Reshaping a nanobody against an archaeal TIGR04076 protein

Our target is an archaeal protein of the TIGR04076 family, or possibly one domain of it. The site lies across several strands and their neighboring loops, with a little helix at one edge. The binder is a nanobody of 113 residues, numbered sequentially along its chain rather than by an antibody convention.

Target sequence: MDMAKYKVTIEVIDILGEGNCSMEQKVGDSYSYPEDRGKMCPSSFYVLYPWIMVMLSGGSFTEEGDGSDFMTTGCPDYLHQVVYRISRREVDE

Starting nanobody: DVQLQASGGGSVQAGGSLRLSCVASQNLSSNWVLGWYRQVPGSQRERVALIFKDRIYYAGSVEGRFTISRDNAKNSIYLQMNNLKPEDSAVYYCRADREGEYWGQGTQVTVSS

This is the structural model for those sequences.
């Protein structure tokens, strides 16, 4: 069977507003799914999980050039919104 | 890859204004993190202003004096800087981030008292 597999990486690329994320995440922090489950902010993981599943399944984002292997989105914490880049790469094995 | 070309810096007296421009080599859609940062020698680069989707953030030290904006038709980001102070003197860098982080080459702003 010739099936594509993907690795998904989530990177903190900014934190909006004043102060730090309540989970002490900082710009430059990076997480691999599924290896780093539980290491990122739980609220972020909850809202990112559908996007992670789209990435893992080989799905595409078509709005404004987001049909590629990456996207940006933010966590639900309006006061200290963490901005993530979610990206995937095809892996062998 | 995206190249960013920053311009509009210069020397002004305190109280003056400058408008910085940053032109991208390709379209900057709504999903880009776009911003202006500044750095003085010996210090870390600090965020001055940022746009992400419909949200705009300013550093407290520039709020009310600086305005960030974008023009998608021209692939450009701007920073209007009013009521400039000597402590605003720095090299200003534009940033665009989506599939990767891209920086302009910097433009010097010097504010004399």
């Amino acid at each position: 069977m010739d099936m594509a597999k993907y690795k998904v990486t989530i990177e903190v690329i900014d934190i909006l507003g004043e102060g730090n994320c309540s989970m002490e995440q900082k710009v430059g922090d990076s997480y691999s799914y599924p290896e780093d489950r539980g290491k990122m902010c739980p609220s972020s993981f909850y809202v990112l999980y559908p996007w992670i599943m789209v990435m893992l399944s080989g799905g595409s984002f078509t709005e404004e050039g987001d049909g590629s292997d990456f996207m940006t989105t933010g966590c639900p914490d309006y006061l200290h919104q963490v901005v993530y880049r979610i990206s995937r790469r095809e892996v062998d094995e | 890859d995206v190249q960013l070309q920053a311009s509009g810096g210069g020397s002004v007296q305190a109280g003056g204004s400058l408008r910085l421009s940053c032109v991208a080599s390709q379209n900057l859609s709504s999903n880009w993190v776009l911003g202006w940062y500044r750095q003085v020698p010996g210090s870390q680069r600090e965020r001055v202003a940022l746009i992400f989707k419909d949200r705009i953030y300013y550093a407290g030290s520039v709020e009310g004096r600086f305005t960030i904006s974008r023009d998608n038709a021209k692939n450009s980001i701007y920073l209007q800087m009013n009521n400039l102070k000597p402590e605003d003197s720095a090299v200003y860098y534009c940033r665009a981030d989506r599939e990767g982080e891209y920086w302009g080459q910097g433009t010097q702003v010097t504010v004399s008292s």

Every structure and outcome here is computed rather than measured, with binding predicted from a model's score for the interface. Each variant is made from the best design so far and compared with it, and every change is in the binder.

1. We begin with Y57T in CDR2 and D97Y in CDR3. Y57 rests against the target's L16 and G17, while D97 touches its I13 and forms a salt bridge with its R85. The variant ranks worse, and we keep the starting design. The model cannot place this variant reliably, so there are no new contacts to read, and we cannot tell which change is responsible.

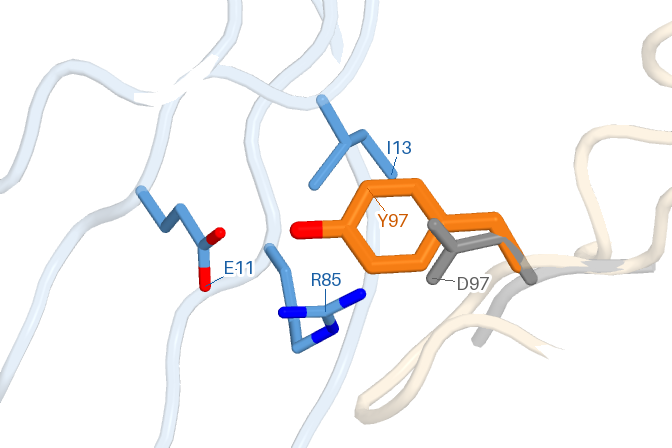
D97Y is shown near target E11, I13 and R85 with the variant laid onto the earlier pose, the old side chain in gray, the new one in orange and target residues in blue. Only one of the repeated predictions is pictured each time, with dashes for its possible hydrogen bonds; only those that persist from model to model count as bonds in the text.

2. Next comes D97N, replacing the aspartate that lies against target I13 and pairs with R85. Computed binding goes up sharply, and this becomes the best design so far. N97 gives up the salt bridge but hydrogen bonds to the target's I13 backbone and to D14. An amide can donate hydrogen bonds where a carboxylate cannot, and it probably relieves repulsion from D14 too. Nearby, binder V33 settles against target D14 and V83, and Y57 bonds to target E18, while binder Y37 and R47 lose their links to D14.

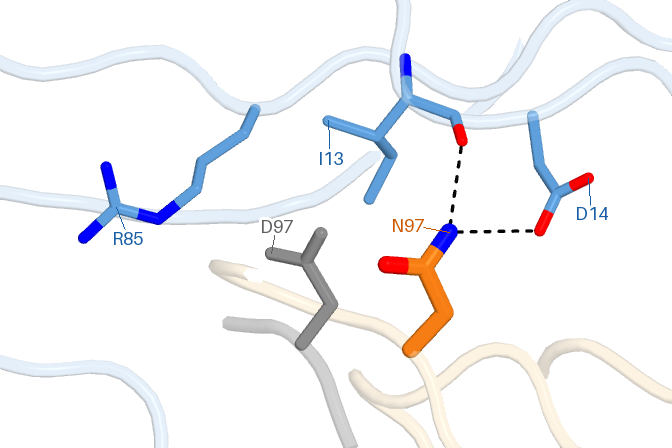
D97N is shown with target I13, D14 and R85.

3. This variant combines R55T in CDR2 with R98Y in CDR3. R55 lies against the target's Y78 and Q81, and R98 against its F70 and T72. Predicted affinity is about the same, so neither change is kept. T55 touches target L16 and hydrogen bonds to Q81. Y98 spreads over target F70, M71 and T72, with hydrogen bonds to the F70 backbone and, through its own backbone, to R85. Both arginines appear replaceable, although a gain at one position could hide a loss at the other.

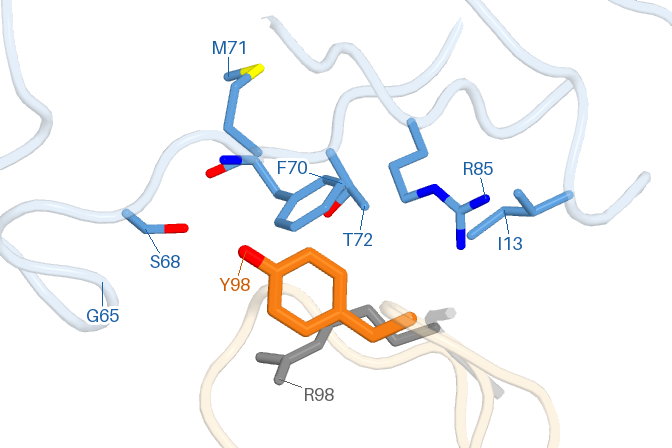
R98Y is shown with target residues including F70, M71, T72 and R85.

4. Now the same arginines become R55S and R98D, again starting from contacts with target Y78 and Q81 for the first and F70 and T72 for the second. By the score the variant is inferior, and we set it aside. S55 makes a hydrogen bond to target Q81 and D98 a salt bridge with R85, but neither covers the aromatic ring its predecessor touched. The new polar links may not repay that lost surface, though we cannot separate the two changes.

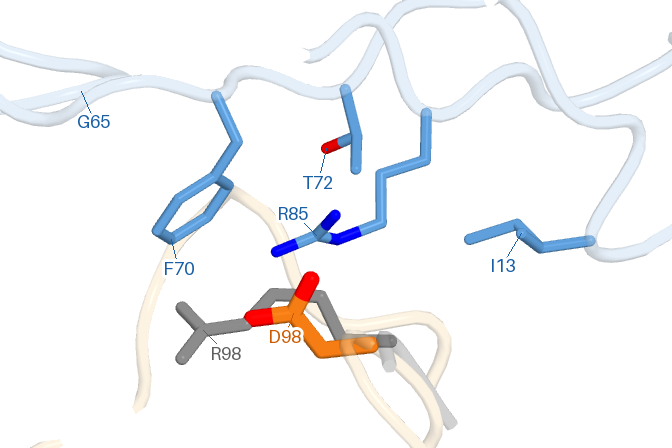
R98D is shown with target residues including F70, T72 and R85.

5. In CDR1, we have S29P with N31V. S29 only grazes the target's E64 and G65. N31 hydrogen bonds to target D66 and the G65 backbone, and its own backbone bonds to T72. Computed binding drops steeply, and the pair is discarded. V31 lies against target E64 and D66 without any of those hydrogen bonds, and P29 just brushes E64. A nonpolar side chain probably suits this acidic patch poorly, and proline may also distort the binder's loop.

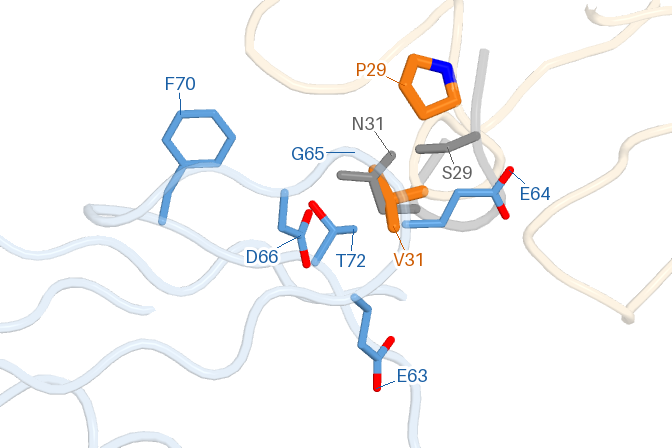
N31V and S29P are shown with target residues including E64, G65, D66 and T72.

6. Back in CDR2, R55N replaces the arginine that leans on target Y78 and Q81. The variant ranks better, and we carry it forward alongside N97. N55 touches target L16 and Y78 and hydrogen bonds to Q81 and to both the side chain and backbone of Y78. The backbone of binder D54 also bonds to Y78, while binder K53 loses a bond to target T72. A short, neutral amide that both donates and accepts hydrogen bonds seems well matched to this spot.

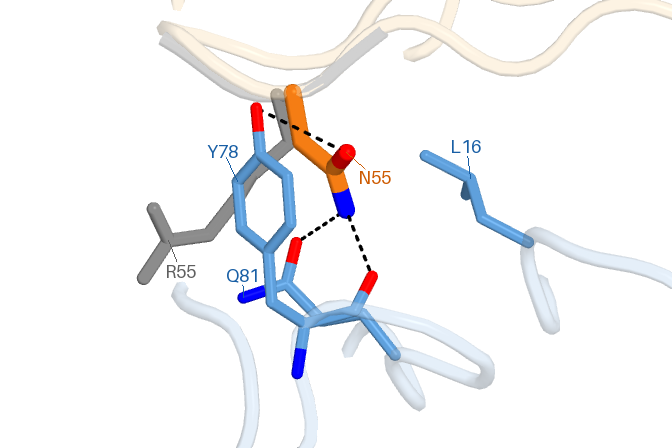
R55N is shown with target L16, Y78 and Q81.

7. N55E puts glutamate in place of that asparagine, which touches target L16 and bonds to Y78 and Q81. Predicted affinity is much lower, so N55 stays. E55 still lies against target Y78 and Q81, but the hydrogen bonds are gone, including the one from binder D54. Glutamate is longer, charged and unable to donate a side-chain hydrogen bond, and any of these could matter.

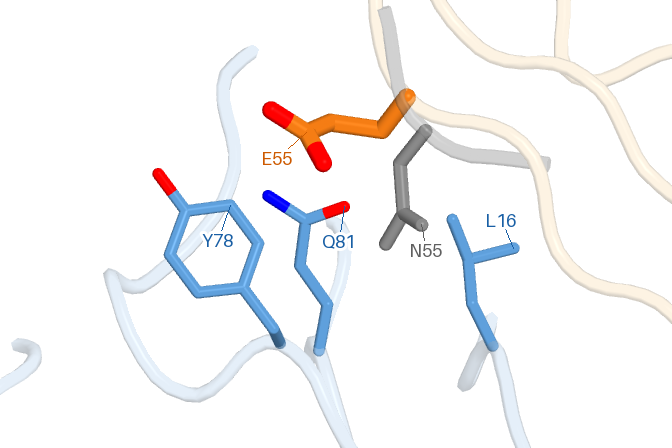
N55E is shown with target L16, Y78 and Q81.

8. Here N55D comes with Y57L. N55 holds its contacts with target L16, Y78 and Q81, while Y57 lies along target L16, G17 and E18 and hydrogen bonds to E18. The variant ranks far worse and is dropped. No dependable structure of the complex emerges, so contacts cannot explain the result, and this pair alone cannot tell us which change does the damage.

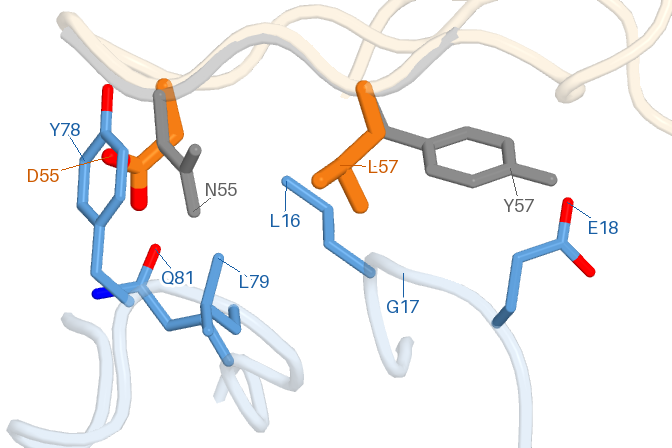
N55D and Y57L are shown near target L16, G17, E18, Y78 and Q81, with the variant laid onto the earlier pose.

9. Now N55D is made alone, at the asparagine that bonds to target Y78 and Q81. Computed binding falls a long way, and we again retain N55. D55 only skims target L16. Binder D54 loses its bond to Y78, and farther off, binder N31 lets go of target D66. Aspartate is nearly the same size as asparagine, so the negative charge or missing donor is the likely problem, as it may be for glutamate. This change could by itself account for the previous result.

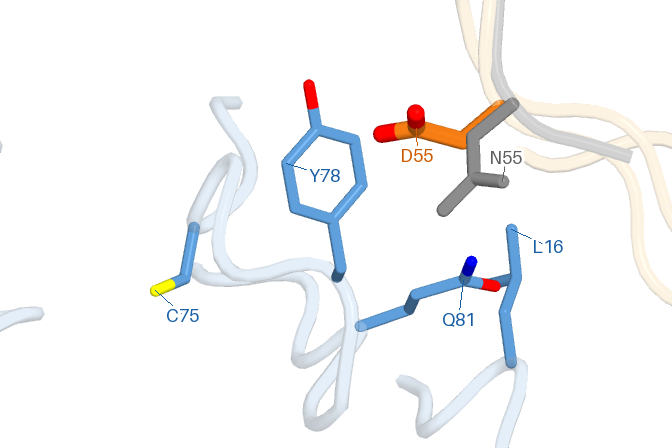
N55D is shown with target L16, C75, Y78 and Q81.

10. A59T changes a CDR2 residue that has only a glancing contact with the target's E18. The score is essentially unchanged, and we keep the alanine. T59 makes no consistent contact with the target, which suggests that this position lies at the margin of the interface.

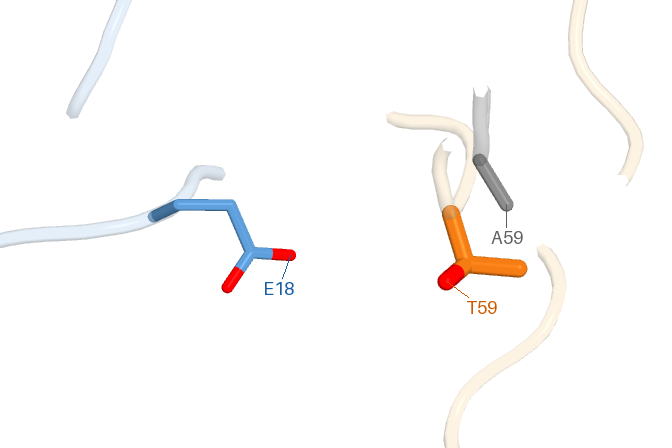
A59T is shown with target E18.

11. We turn to N31R with R98H. At this point N31 touches and hydrogen bonds to target D66, with its backbone bonded to T72, and R98 rests on target F70. Predicted affinity is higher, and both changes join the best design so far. R31 stretches along target E64, G65 and D66, forms a salt bridge with D66 and hydrogen bonds to T72. H98 touches target D66, F70 and T72, bonding to D66 and, through its backbone, to R85. Binder F52 loses its contact with T72. A positive charge plausibly suits the acidic loop, and histidine offers both a ring and a hydrogen bond, but the credit belongs to the pair.

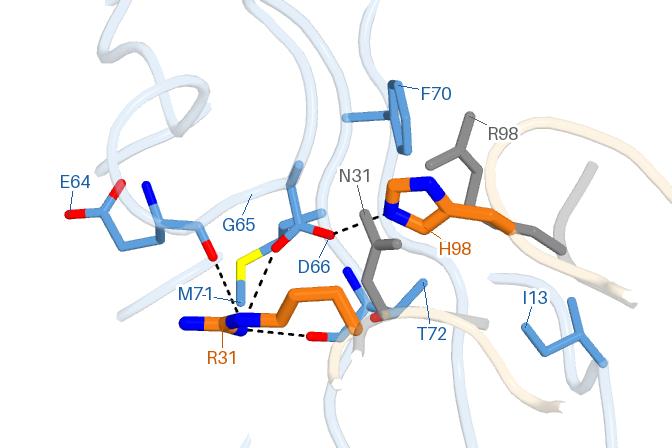
N31R and R98H are shown with target residues including E64, G65, D66, F70 and T72.

12. Y57N replaces the tyrosine that runs along target L16, G17 and E18 and bonds to E18. The variant ranks about level, and Y57 remains. N57 keeps the contact with target L16 and hydrogen bonds to the G17 backbone. The ring therefore seems dispensable here, perhaps because one polar contact stands in for another.

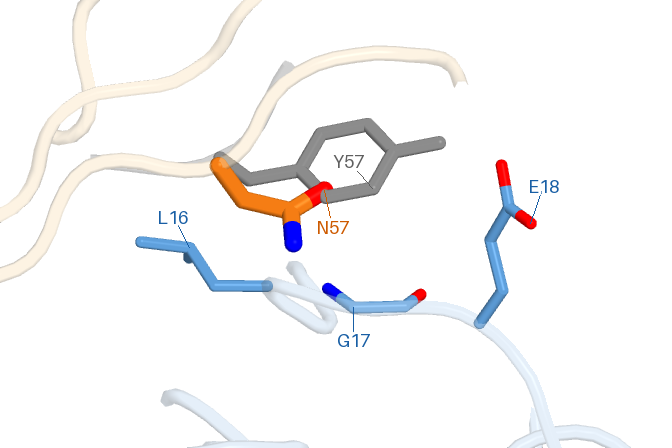
Y57N is shown with target L16, G17 and E18.

13. With L50W, we change a CDR2 leucine that sits against the target's L16. This variant is far inferior by the score, so leucine stays. W50 still touches L16, but binder N55 loses its close contacts with target L16 and Y78 and its bond to the Y78 backbone. The likely reading is that the bulky ring pushes its neighbors out of position.

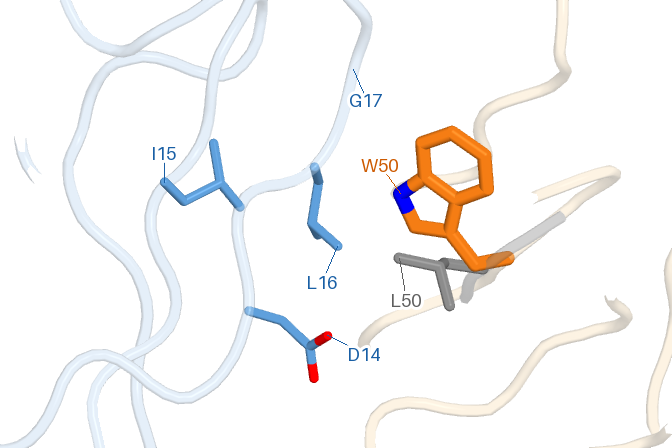
L50W is shown with target D14, I15, L16 and G17.

14. This variant pairs S29V in CDR1 with L50Y. S29 lightly brushes target G65, and L50 meets target L16. Computed binding goes down heavily, and neither change is carried forward. V29 just reaches target E64. Y50 touches target L16 and G17 and bonds to the G17 backbone, and binder V33 and F52 gain contacts. However, binder N55 and Y57 both lose L16, and R31 loses a backbone bond to target T72. Crowding at position 50 would fit the tryptophan result, though S29V may contribute.

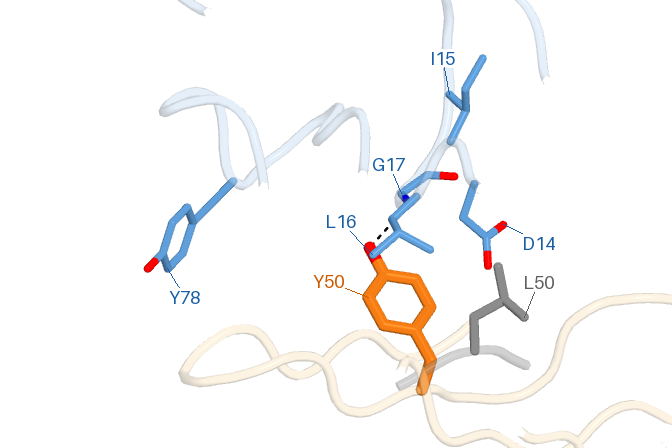
L50Y is shown with target D14, I15, L16, G17 and Y78.

15. In CDR3, E99R comes with G100D. E99 rests against the target's F70, and G100 has only a passing contact with its R85. The variant ranks better, and we keep both changes. R99 preserves the contact with target F70, adds a salt bridge with D69 and bonds through its backbone to R85. Binder F52 regains target T72, while D100 has no persistent target contact. Reversing the charge near D69 is a plausible explanation, but neither change is tested alone.

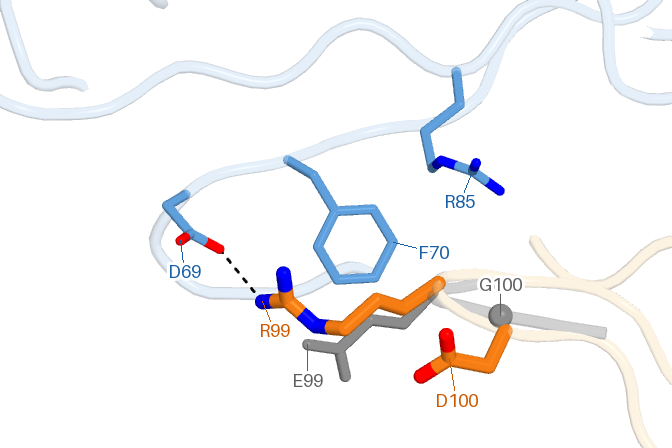
E99R and G100D are shown with target D69, F70 and R85.

16. F52L and Y57F both lie in CDR2. F52 covers the target's L16, T72, T73 and V83, and Y57 lies along L16, G17 and E18 with a hydrogen bond to E18. Predicted affinity is lower, and the pair is not kept. L52 touches only target V83. F57 retains the tyrosine's close contacts but lacks its hydrogen bond, and binder S29 loses its hold on target G65. The reduced coverage at position 52 and the missing hydroxyl at 57 could each contribute.

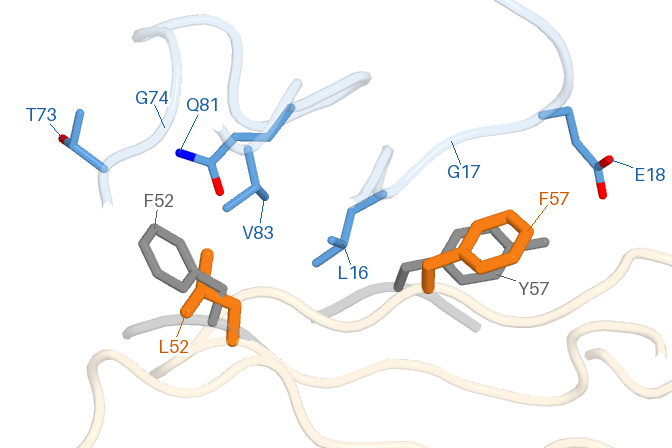
F52L and Y57F are shown with target residues including L16, G17, E18, T73 and V83.

The best design overall is variant 15, which carries N31R, R55N, D97N, R98H, E99R and G100D. It ranks far better than the start, and the model is confident in its predicted interface.

Final nanobody: DVQLQASGGGSVQAGGSLRLSCVASQNLSSRWVLGWYRQVPGSQRERVALIFKDNIYYAGSVEGRFTISRDNAKNSIYLQMNNLKPEDSAVYYCRANHRDEYWGQGTQVTVSS

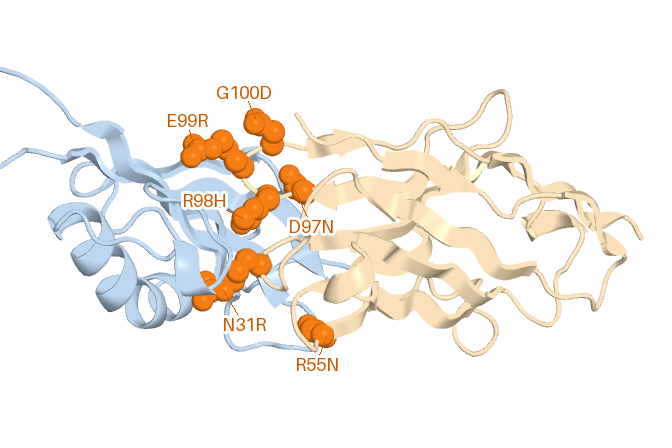
The whole final complex is shown with the target in pale blue, the binder in pale orange and the side chains that differ from the start as orange spheres.

So what does this target want from a binder? The predictions favor neutral amides at two positions: N97 beside the target's I13 and D14, and N55 beside its Y78 and Q81. These have the clearest support, because each is isolated by a single change. Along the acidic stretch of target D66 and D69, the predictions favor R31, H98 and R99, with the latter two also covering F70, although this evidence comes from paired changes.

Around target L16 and V83, the predictions favor keeping the moderate bulk of binder L50 and, less certainly, the broad ring of F52. Binder R47 and R95 stay in contact with the target's I15 to G17 backbone and D14, respectively, but are untested. Position 57 accepts tyrosine or asparagine, each making a hydrogen bond, and position 59 seems to matter little.

The things to avoid are an acid at 55 or 97 and a large aromatic at 50. More tentatively, the predictions also disfavor aspartate at 98 and nonpolar replacements at 29 and 31. On this largely acidic site, they reward hydrogen bond donors and well-placed positive charges that leave their neighbors' contacts intact.